The target was protein RnfH from Tolumonas auensis: MPDQIQIEVVYALPMRQTTLTLKINTGSSVEDAIRESGILARHPEIDLAVNKVGLFGRAVALSTRLERPTRIEIYRPLLADPKEIRRQRAEKAKLQSLK

The starting binder was a nanobody, numbered here sequentially along its chain: EVQLVESGGGLVQPGGSLRLSCAASGFTSRIPEDSWVRQAPGKGLEWIGRISSGGSTDYNPSLKSLVTISRDNSKNTLYLQMNSLRAEDTATYYCARVNIIVDDDDGSLWNGPYYWGQGTTVTVSS

A model of the two together, with the target as the first chain:
């Protein structure tokens, strides 16, 4: 197994996309990779106690270990708009039926 | 790598029609939400509409009569059909994708990364 792996860390707002690439030690946590990337300094609004994170569209714990090259994504809450809330509920029901 | 690539732009006469395409690649999410946005020269971004993962569409009310958004999931391609084009529809047209993320633990929904294409230019002129 390689000692280091290449990781992307992505935080992509509607009008501003940030993708940072770094090499980390194999077995590093998602949290460590995010902090080492420098993305938190570039986007100080990110709070890892609040923002969910994931790998290729699947939410994961910050403690998750990274054993192969991957893309870490930092997610944003949905807006509290009544129309958006109704749409969110419809999509959630649809996703649950796909399980 | 994740890519969105728009195509189909060009010169069209007033009253004409045009279909733009947006090819998506490198995405692995199961719940894409796709949008079309345009920017006329010297203007801000204008939202055209969106299509949900389930195929439901929602449009900017001022454009609803002129546009139709569709998606062919087998080709991973998003379309924008525009009809009765006017000079003011001259713009660079962008597609955008966001994946809606479900947290398996509590079922909560989150906006994933937003991705944009590089745009395709439409000029409406006689």
């Amino acid at each position: 197994m390689p000692d280091q792996i290449q990781i992307e860390v992505v935080y992509a707002l509607p009008m501003r996309q940030t993708t940072l690439t770094l090499k980390i030690n194999t077995g590093s946590s998602v949290e460590d990779a995010i902090r080492e990337s420098g993305i938190l300094a570039r986007h100080p609004e990110i709070d890892l106690a609040v923002n969910k994170v994931g790998l290729f569209g699947r939410a994961v714990a910050l403690s998750t270990r990274l054993e192969r090259p991957t893309r870490i994504e930092i997610y944003r809450p949905l807006l509290a708009d009544p129309k958006e809330i109704r749409r969110q509920r419809a999509e959630k029901a649809k996703l649950q039926s796909l399980k | 790598e994740v890519q969105l690539v728009e195509s189909g732009g060009g010169l069209v006469q007033p009253g004409g029609s045009l279909r733009l395409s947006c090819a998506a690649s490198g995405f692995t999410s199961r719940i894409p939400e796709d949008s079309w946005v345009r920017q006329a020269p010297g203007k801000g971004l204008e939202w055209i509409g969106r299509i949900s993962s389930g195929g439901s569409t929602d449009y900017n009310p001022s454009l609803k009569s002129l546009v139709t958004i569709s998606r062919d999931n087998s080709k991973n391609t998003l379309y924008l059909q525009m009809n009765s084009l006017r000079a003011e529809d001259t713009a660079t047209y962008y597609c955008a994708r966001v994946n809606i993320i479900v947290d398996d633990d509590d079922g909560s929904l989150w906006n994933g990364p937003y991705y944009w294409g590089q745009g395709t230019t439409v000029t409406v002129s006689s």

All structures and binding effects were computed rather than measured, and they may be mistaken.

The first mutant carried Gly112→Leu in the binder's CDR3. The starting design, which served as the baseline, could not be placed reliably on the target, so none of its residues had assignable contacts. When the leucine was introduced, predicted binding was weakened, and the mutation was dropped. The mutant's placement was also uncertain, but the loop may have needed glycine's small size or backbone freedom.

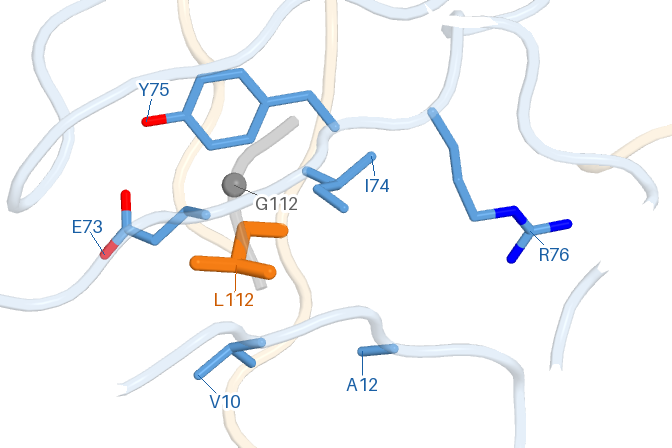
Gly112→Leu is shown with the old residue in gray, the new side chain in orange, and target residues, including Ala12, Glu73 and Tyr75, in blue. Dashes in these pictures mark polar contacts in a single prediction; the text counts only contacts that most of the models share.

Asn111→Ile/Pro113→Trp/Tyr115→His changed the surrounding stretch of CDR3. Compared with the baseline, this binder showed essentially no change in predicted affinity and was not kept. The added hydrophobic surface brought no defined binding mode.

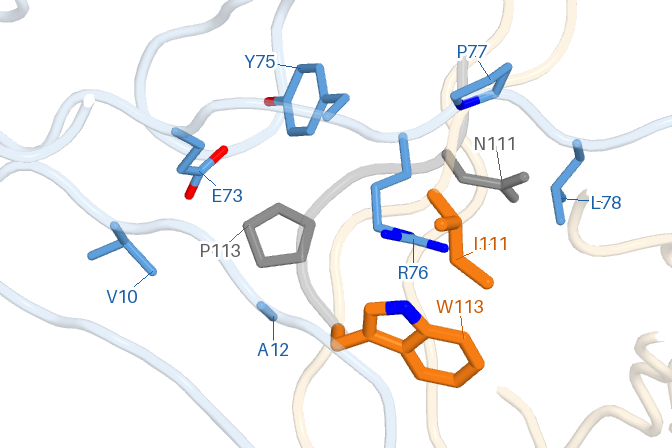
Asn111→Ile and Pro113→Trp are shown with target Glu73, Tyr75, Arg76 and Leu78.

Ser53→Asp/Ile101→Tyr/Val102→Pro put a charge in CDR2 and replaced two branched aliphatic residues in CDR3. The predicted effect was weaker binding, so the baseline stood. Proline could have restricted the loop, although without a dependable complex I could not single out any of the three.

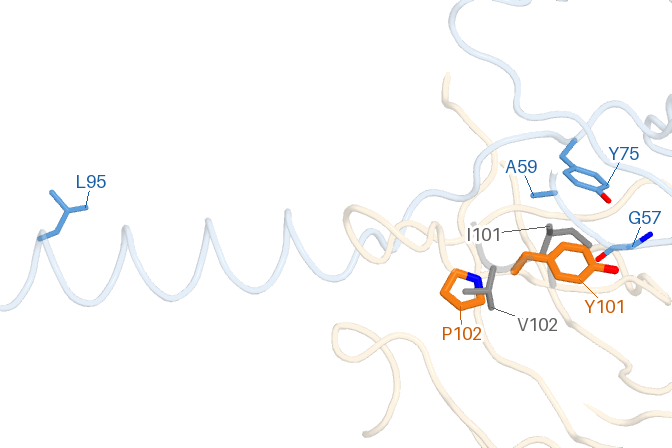
Ile101→Tyr and Val102→Pro appear with target Gly57, Ala59, Tyr75 and Leu95.

Gly54→Ser/Trp110→Tyr/Tyr114→Phe combined a small addition in CDR2 with two aromatic exchanges in CDR3. It left the modelled hold on the target looser than the baseline's and was discarded. The exchanges were chemically modest, and the docking was too uncertain to explain their cost.

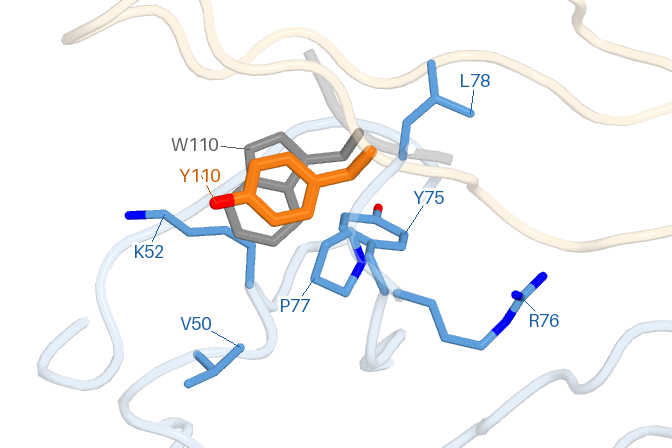
Trp110→Tyr is drawn with target Lys52, Tyr75 and Pro77, the old binder superposed on the new pose.

Trp110→Glu/Tyr114→Leu/Tyr115→Arg removed three aromatic side chains from CDR3. The calculations indicated that this disfavored complex formation, and the baseline was retained. No trustworthy contacts emerged, but trading rings for charges and a leucine plausibly took away useful packing surface.

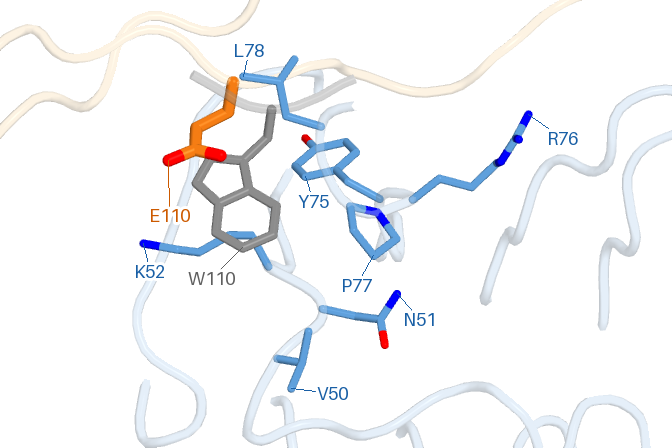
Trp110→Glu is shown with target Asn51, Lys52, Tyr75 and Pro77.

Trp110→Tyr was then made alone. When it was introduced into the baseline, predicted binding was probably weakened, and tryptophan stayed. The complex remained ill defined, so this was only a tentative sign that the larger indole suited the position better than a phenol.

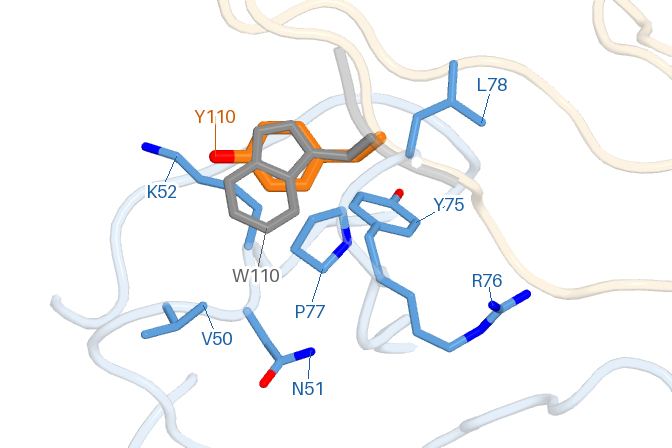
Trp110→Tyr appears with target Asn51, Lys52, Tyr75, Arg76 and Pro77.

Val98→Trp/Trp110→Gln/Asn111→Tyr redistributed the aromatic residues of CDR3. The binder carrying it showed about the same computed affinity as the baseline and was set aside. It found no settled orientation, and I could not tell whether the new rings had offset a cost of losing Trp110.

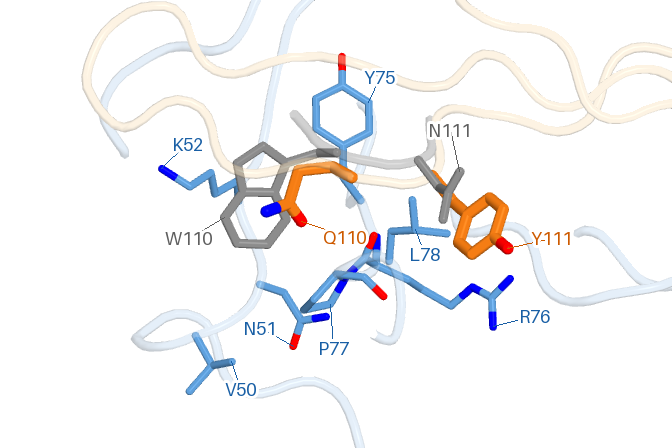
Trp110→Gln and Asn111→Tyr are shown with target Lys52, Tyr75, Arg76 and Leu78.

Val98→Asp/Val102→Phe/Asn111→Asp added two carboxylates and a phenyl ring to an already acidic CDR3. Binding was expected to be neither stronger nor weaker, and the baseline remained. In this combination, extra negative charge was not enough to position the binder.

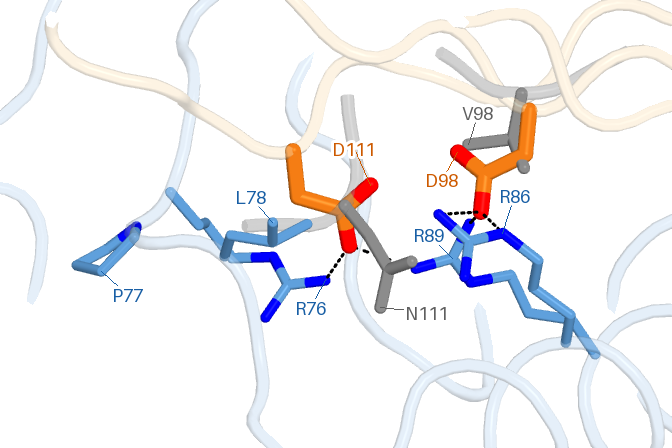
Asn111→Asp and Val98→Asp are drawn with target Arg76, Arg86 and Arg89, the old binder overlaid on the new pose.

Thr28→Ile/Pro113→Ser/Tyr115→Asp made CDR1 more hydrophobic and the end of CDR3 more polar. It left the predicted hold on the target much as it was and was not adopted. With the placement still unresolved, this said little about what those positions might do in a formed interface.

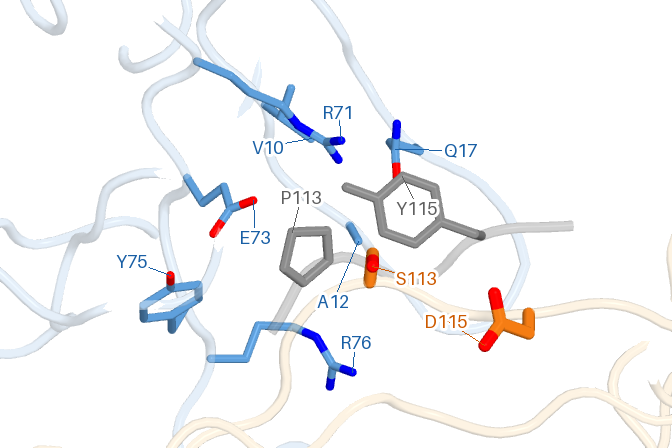
Pro113→Ser and Tyr115→Asp appear with target Gln17, Arg71 and Glu73.

Gly54→His/Gly112→Arg/Tyr115→Arg gave bulky side chains to glycines in CDR2 and CDR3 and added positive charge. By calculation it disfavored complex formation, and it was rejected. There was no reliable interface to inspect, though the loss agreed with the earlier cost of enlarging Gly112.

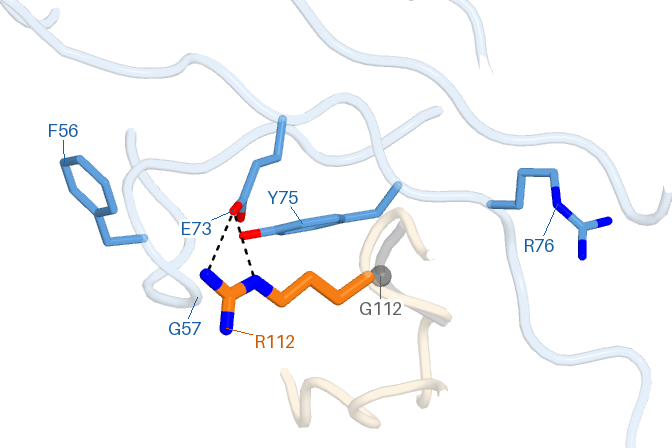
Gly112→Arg is shown with target Phe56, Glu73, Tyr75 and Arg76.

Gly107→Asp/Asn111→Tyr/Tyr114→Phe altered three CDR3 residues whose partners were likewise unknown. When it was introduced, predicted binding was slightly improved, and this mutant became the baseline.

The binder now took up a definite position. The backbone of its Tyr111 hydrogen-bonded to the backbone of target Arg76, and the residue lay against target Arg76 and Leu78. Binder Asp107 formed a backbone hydrogen bond with target Arg89, while Phe114 rested on target Pro14 and made a backbone hydrogen bond with target Gln17. A ring at 111 would cover leucine and the aliphatic part of arginine better than asparagine could. However, Tyr111 and Phe114 had each appeared in other combinations without benefit, so the credit belonged to the set.

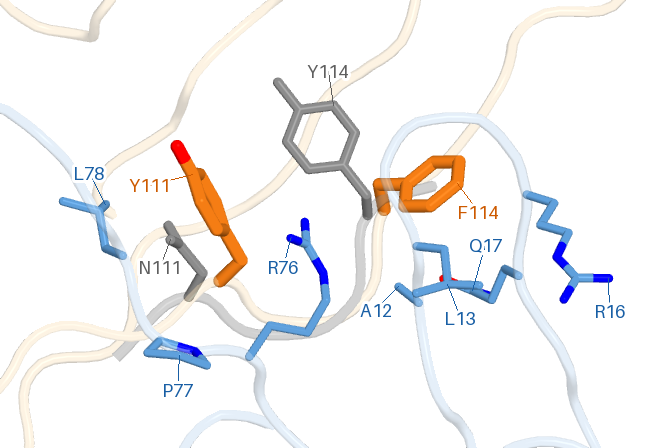
Asn111→Tyr and Tyr114→Phe are shown with target Gln17, Arg76, Pro77 and Leu78.

Arg30→Ser/Ser56→Arg/Asn99→Gln/Val102→Ile spanned all three CDRs. Binder Arg30 had grazed target Leu95, Val102 had leaned on target Lys92, and Ser56 and Asn99 had made no lasting contact. Compared with the baseline, the mutant showed a gain in predicted affinity, and all four mutations were carried forward.

Ile102 now sat against Gln88 and Arg89 on a target helix, while the other three new residues had no consistent partner. Elsewhere, binder Asp104 and Asp107 each gained a salt bridge to target Arg89. The acidic loop seemed better seated against this basic helix, and removing Arg30 may have eased charge repulsion, but no mutation was tested separately.

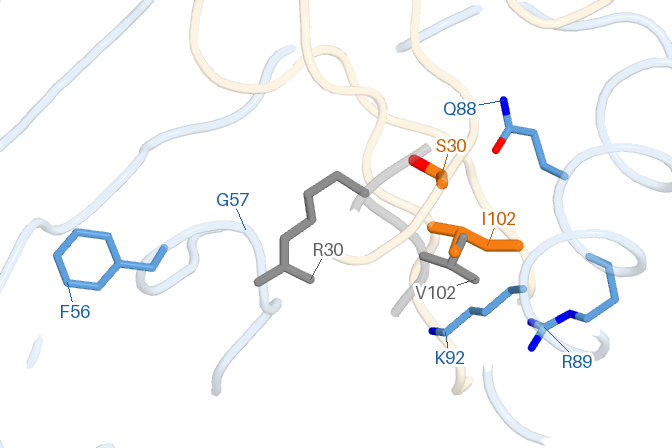
Val102→Ile and Arg30→Ser appear with target Phe56, Gln88, Arg89 and Lys92.

Thr28→Trp enlarged a CDR1 residue that had only brushed target Leu95. It left the modelled hold on the target slightly tighter and joined the baseline. The tryptophan made the same marginal contact, so the contacts did not explain the gain.

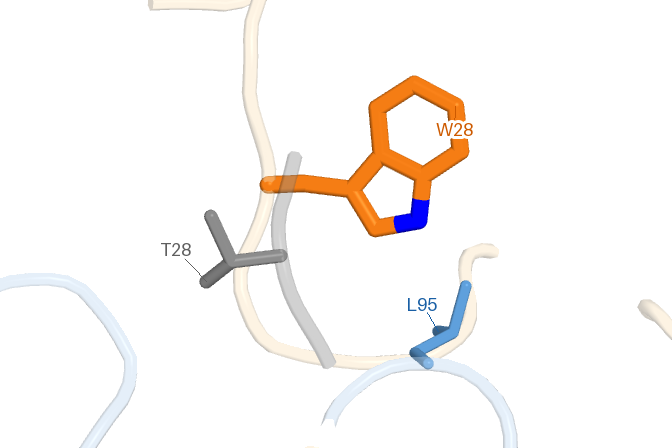
Thr28→Trp is shown with target Leu95.

Ser29→Tyr/Ile100→Val/Leu109→Pro came next. In CDR1, Ser29 had skimmed target Phe56, and in CDR3, Ile100 had rested on target Leu78. Binder Leu109 had lain among target Leu78, Ile85 and Gln88, sharing a main-chain hydrogen bond with Leu78. The predicted effect was far weaker binding, and the mutant was discarded.

The binder could no longer be placed with confidence. I suspected the proline, which has no amide hydrogen to donate, constrains the backbone and lacks leucine's reach. Shortening Ile100 or enlarging Ser29 could also have contributed.

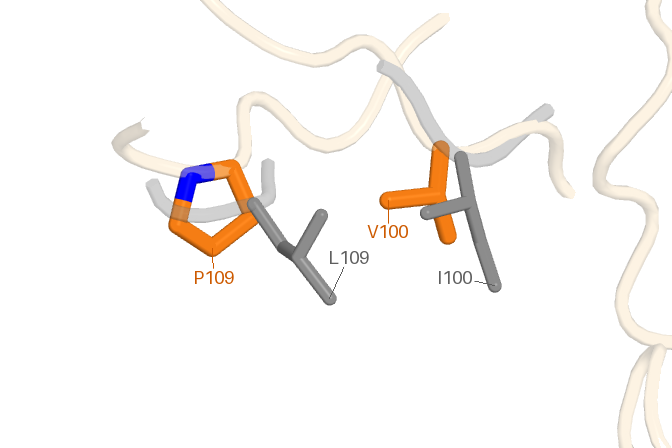
Leu109→Pro and Ile100→Val are shown with the old binder superposed on the new pose and no target residue near enough to draw.

Ile102→Leu moved the branch point of a CDR3 side chain that had contacted target Gln88, Arg89 and Lys92. The calculations indicated that it slightly favored complex formation, and it was kept. Leu102 itself lay against only target Arg89. Binder Leu109 gained contact with target Glu84, while framework Leu45 lost contact with target Met15. Since the two isomers are similarly hydrophobic, I attributed the gain to shape, perhaps through a small resettling of the loop.

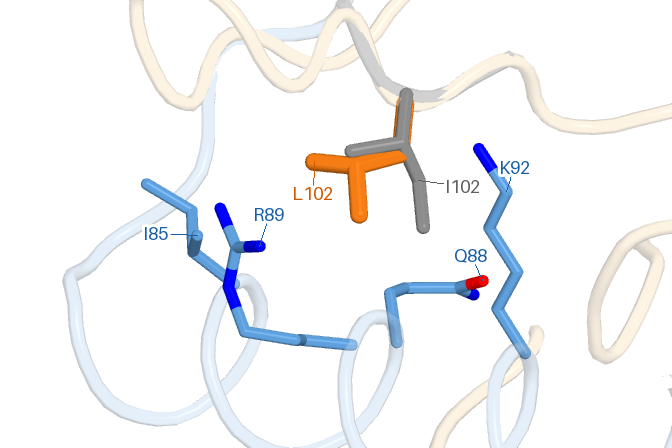
Ile102→Leu appears with target Ile85, Gln88, Arg89 and Lys92.

Asp106→Tyr removed a CDR3 carboxylate that had formed a salt bridge with target Lys52. When it was introduced into the baseline, predicted binding was essentially unchanged, and aspartate was retained.

The tyrosine scarcely reached that lysine. Binder Ile100, Asp103 and Leu109 lost packing against target Gln88, Lys52 and Ala80, respectively. In CDR1, however, Gly26 gained a backbone hydrogen bond to target Lys99, and Phe27 met target Gln96 and Lys99. Either these changes cancelled, or the salt bridge had been worth little, as is common for ion pairs exposed to water.

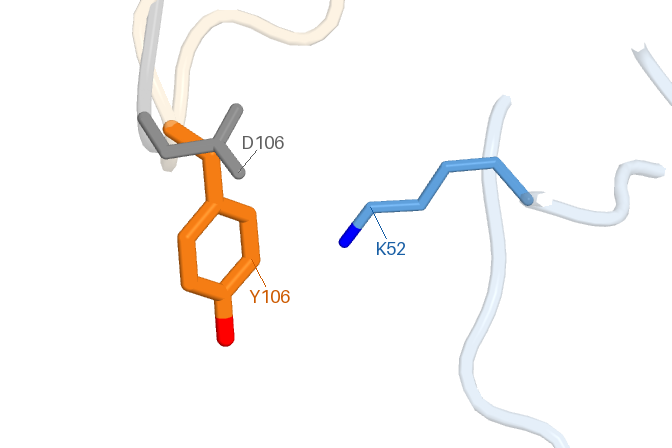
Asp106→Tyr is shown with target Lys52.

Gly54→Ser, now on its own, changed a CDR2 residue that had lightly touched target Glu84 and Arg87. This binder showed a loss of predicted affinity against the baseline, so glycine stayed.

The serine only grazed target Arg87, and neighboring binder Ser53 lost its hydrogen bonds to target Glu84 and Gln88. Binder Ile31 exchanged its backbone hydrogen bond to target Gln88 for simple packing, while Ser30 came against target Lys92 and Leu95. Glycine probably permitted a turn or close approach that aligned those hydrogen bonds. Both earlier mutants that replaced it had also fared worse.

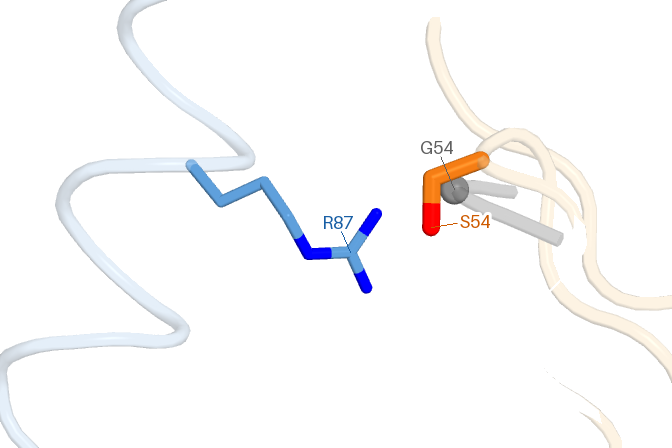
Gly54→Ser is drawn with target Arg87, the old binder overlaid on the new pose.

Ile101→Tyr replaced a CDR3 side chain that had fitted against target Gly57 and Tyr75. The computed effect was much weaker binding, and the baseline stood.

The tyrosine still met target Tyr75 but contacted Ala59 in place of Gly57. Binder Trp28 picked up target Phe56 and Gly57, and Ser29 reached target Lys92. Meanwhile, framework Val37 left target Met15, and target Gln88 lost its hydrogen bond with binder Ser53 and its packing with Ile100. Such scattered changes suggested that the long, rigid side chain did not fit and had shifted the whole binder.

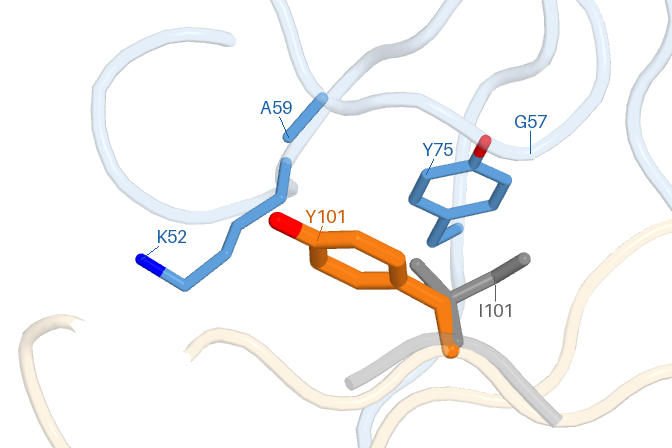
Ile101→Tyr appears with target Lys52, Gly57, Ala59 and Tyr75.

Trp28→Glu/Trp110→Tyr/Gly112→Leu/Phe114→Val altered CDR1 and CDR3. Binder Trp110 had spread across target Asn51, Lys52, Tyr75, Arg76 and Pro77. Phe114 had lain on target Met15 and Gln17, with a backbone hydrogen bond to the latter. Trp28 had just reached target Leu95, and Gly112 had skirted target Ala12 and Tyr75. The mutations left the predicted hold on the target far looser and were rejected.

No defined binding mode survived. The individual effects could not be separated, but Gly112→Leu had been unfavorable alone, and Trp110→Tyr probably so. Shrinking two aromatic contacts while crowding the position between them was a plausible cause.

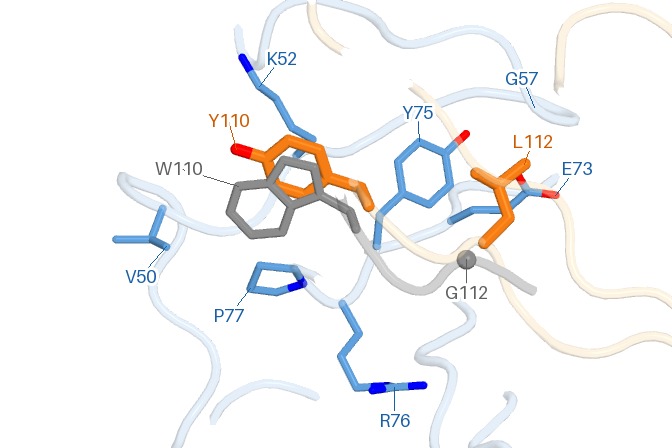
Trp110→Tyr and Gly112→Leu are shown with target Lys52, Glu73, Tyr75 and Pro77.

The best design overall was therefore the starting nanobody with Thr28→Trp/Arg30→Ser/Ser56→Arg/Asn99→Gln/Val102→Leu/Gly107→Asp/Asn111→Tyr/Tyr114→Phe. It was predicted to bind far better than the start, with moderate confidence in the interface.

Its sequence was: EVQLVESGGGLVQPGGSLRLSCAASGFWSSIPEDSWVRQAPGKGLEWIGRISSGGRTDYNPSLKSLVTISRDNSKNTLYLQMNSLRAEDTATYYCARVQIILDDDDDSLWYGPFYWGQGTTVTVSS

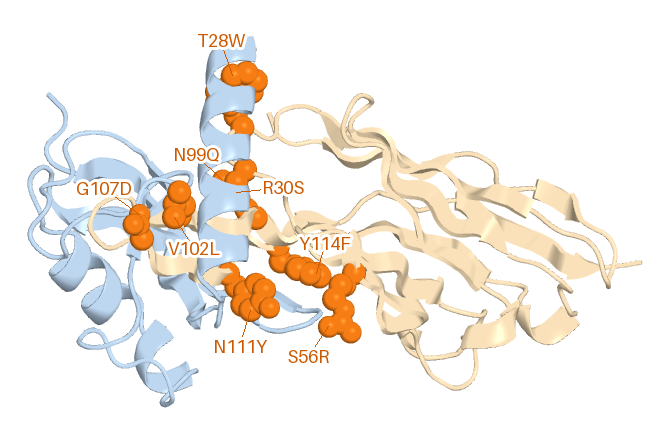
The whole final complex is shown with the target in pale blue, the binder in pale orange, and side chains that differ from the start as orange spheres.

The predictions favored a binder whose CDR3 paired with the target's backbone and covered the adjacent surface with hydrophobic side chains. Binder Leu109 and Tyr111 made the main-chain bonds to target Leu78 and Arg76, with a broad indole at 110 between them and a phenyl ring at 114 on target Met15 and Gln17. Framework Val37 and Trp116 also met that methionine, and binder Tyr115 hydrogen-bonded to target Arg71. Aliphatic residues suited binder positions 100 to 102, with isoleucine strongly preferred to tyrosine at 101 and leucine slightly preferred to isoleucine at 102.

Around that core, the models favored acidic and small polar residues. Binder Asp103 and Asp106 paired with target Lys52, Asp104 with target Lys92 in the final model, and Asp107 with target Arg89, although Asp106 appeared replaceable. Binder Ser30, Ser53 and the Ile31 backbone hydrogen-bonded to target Gln88, and Ser53 also reached target Glu84. The predictions argued against replacing binder Gly54 or Gly112 or putting a large ring at 101 and, less certainly because the evidence came mostly from combined mutations, against proline at 109 or smaller side chains at 110 and 114.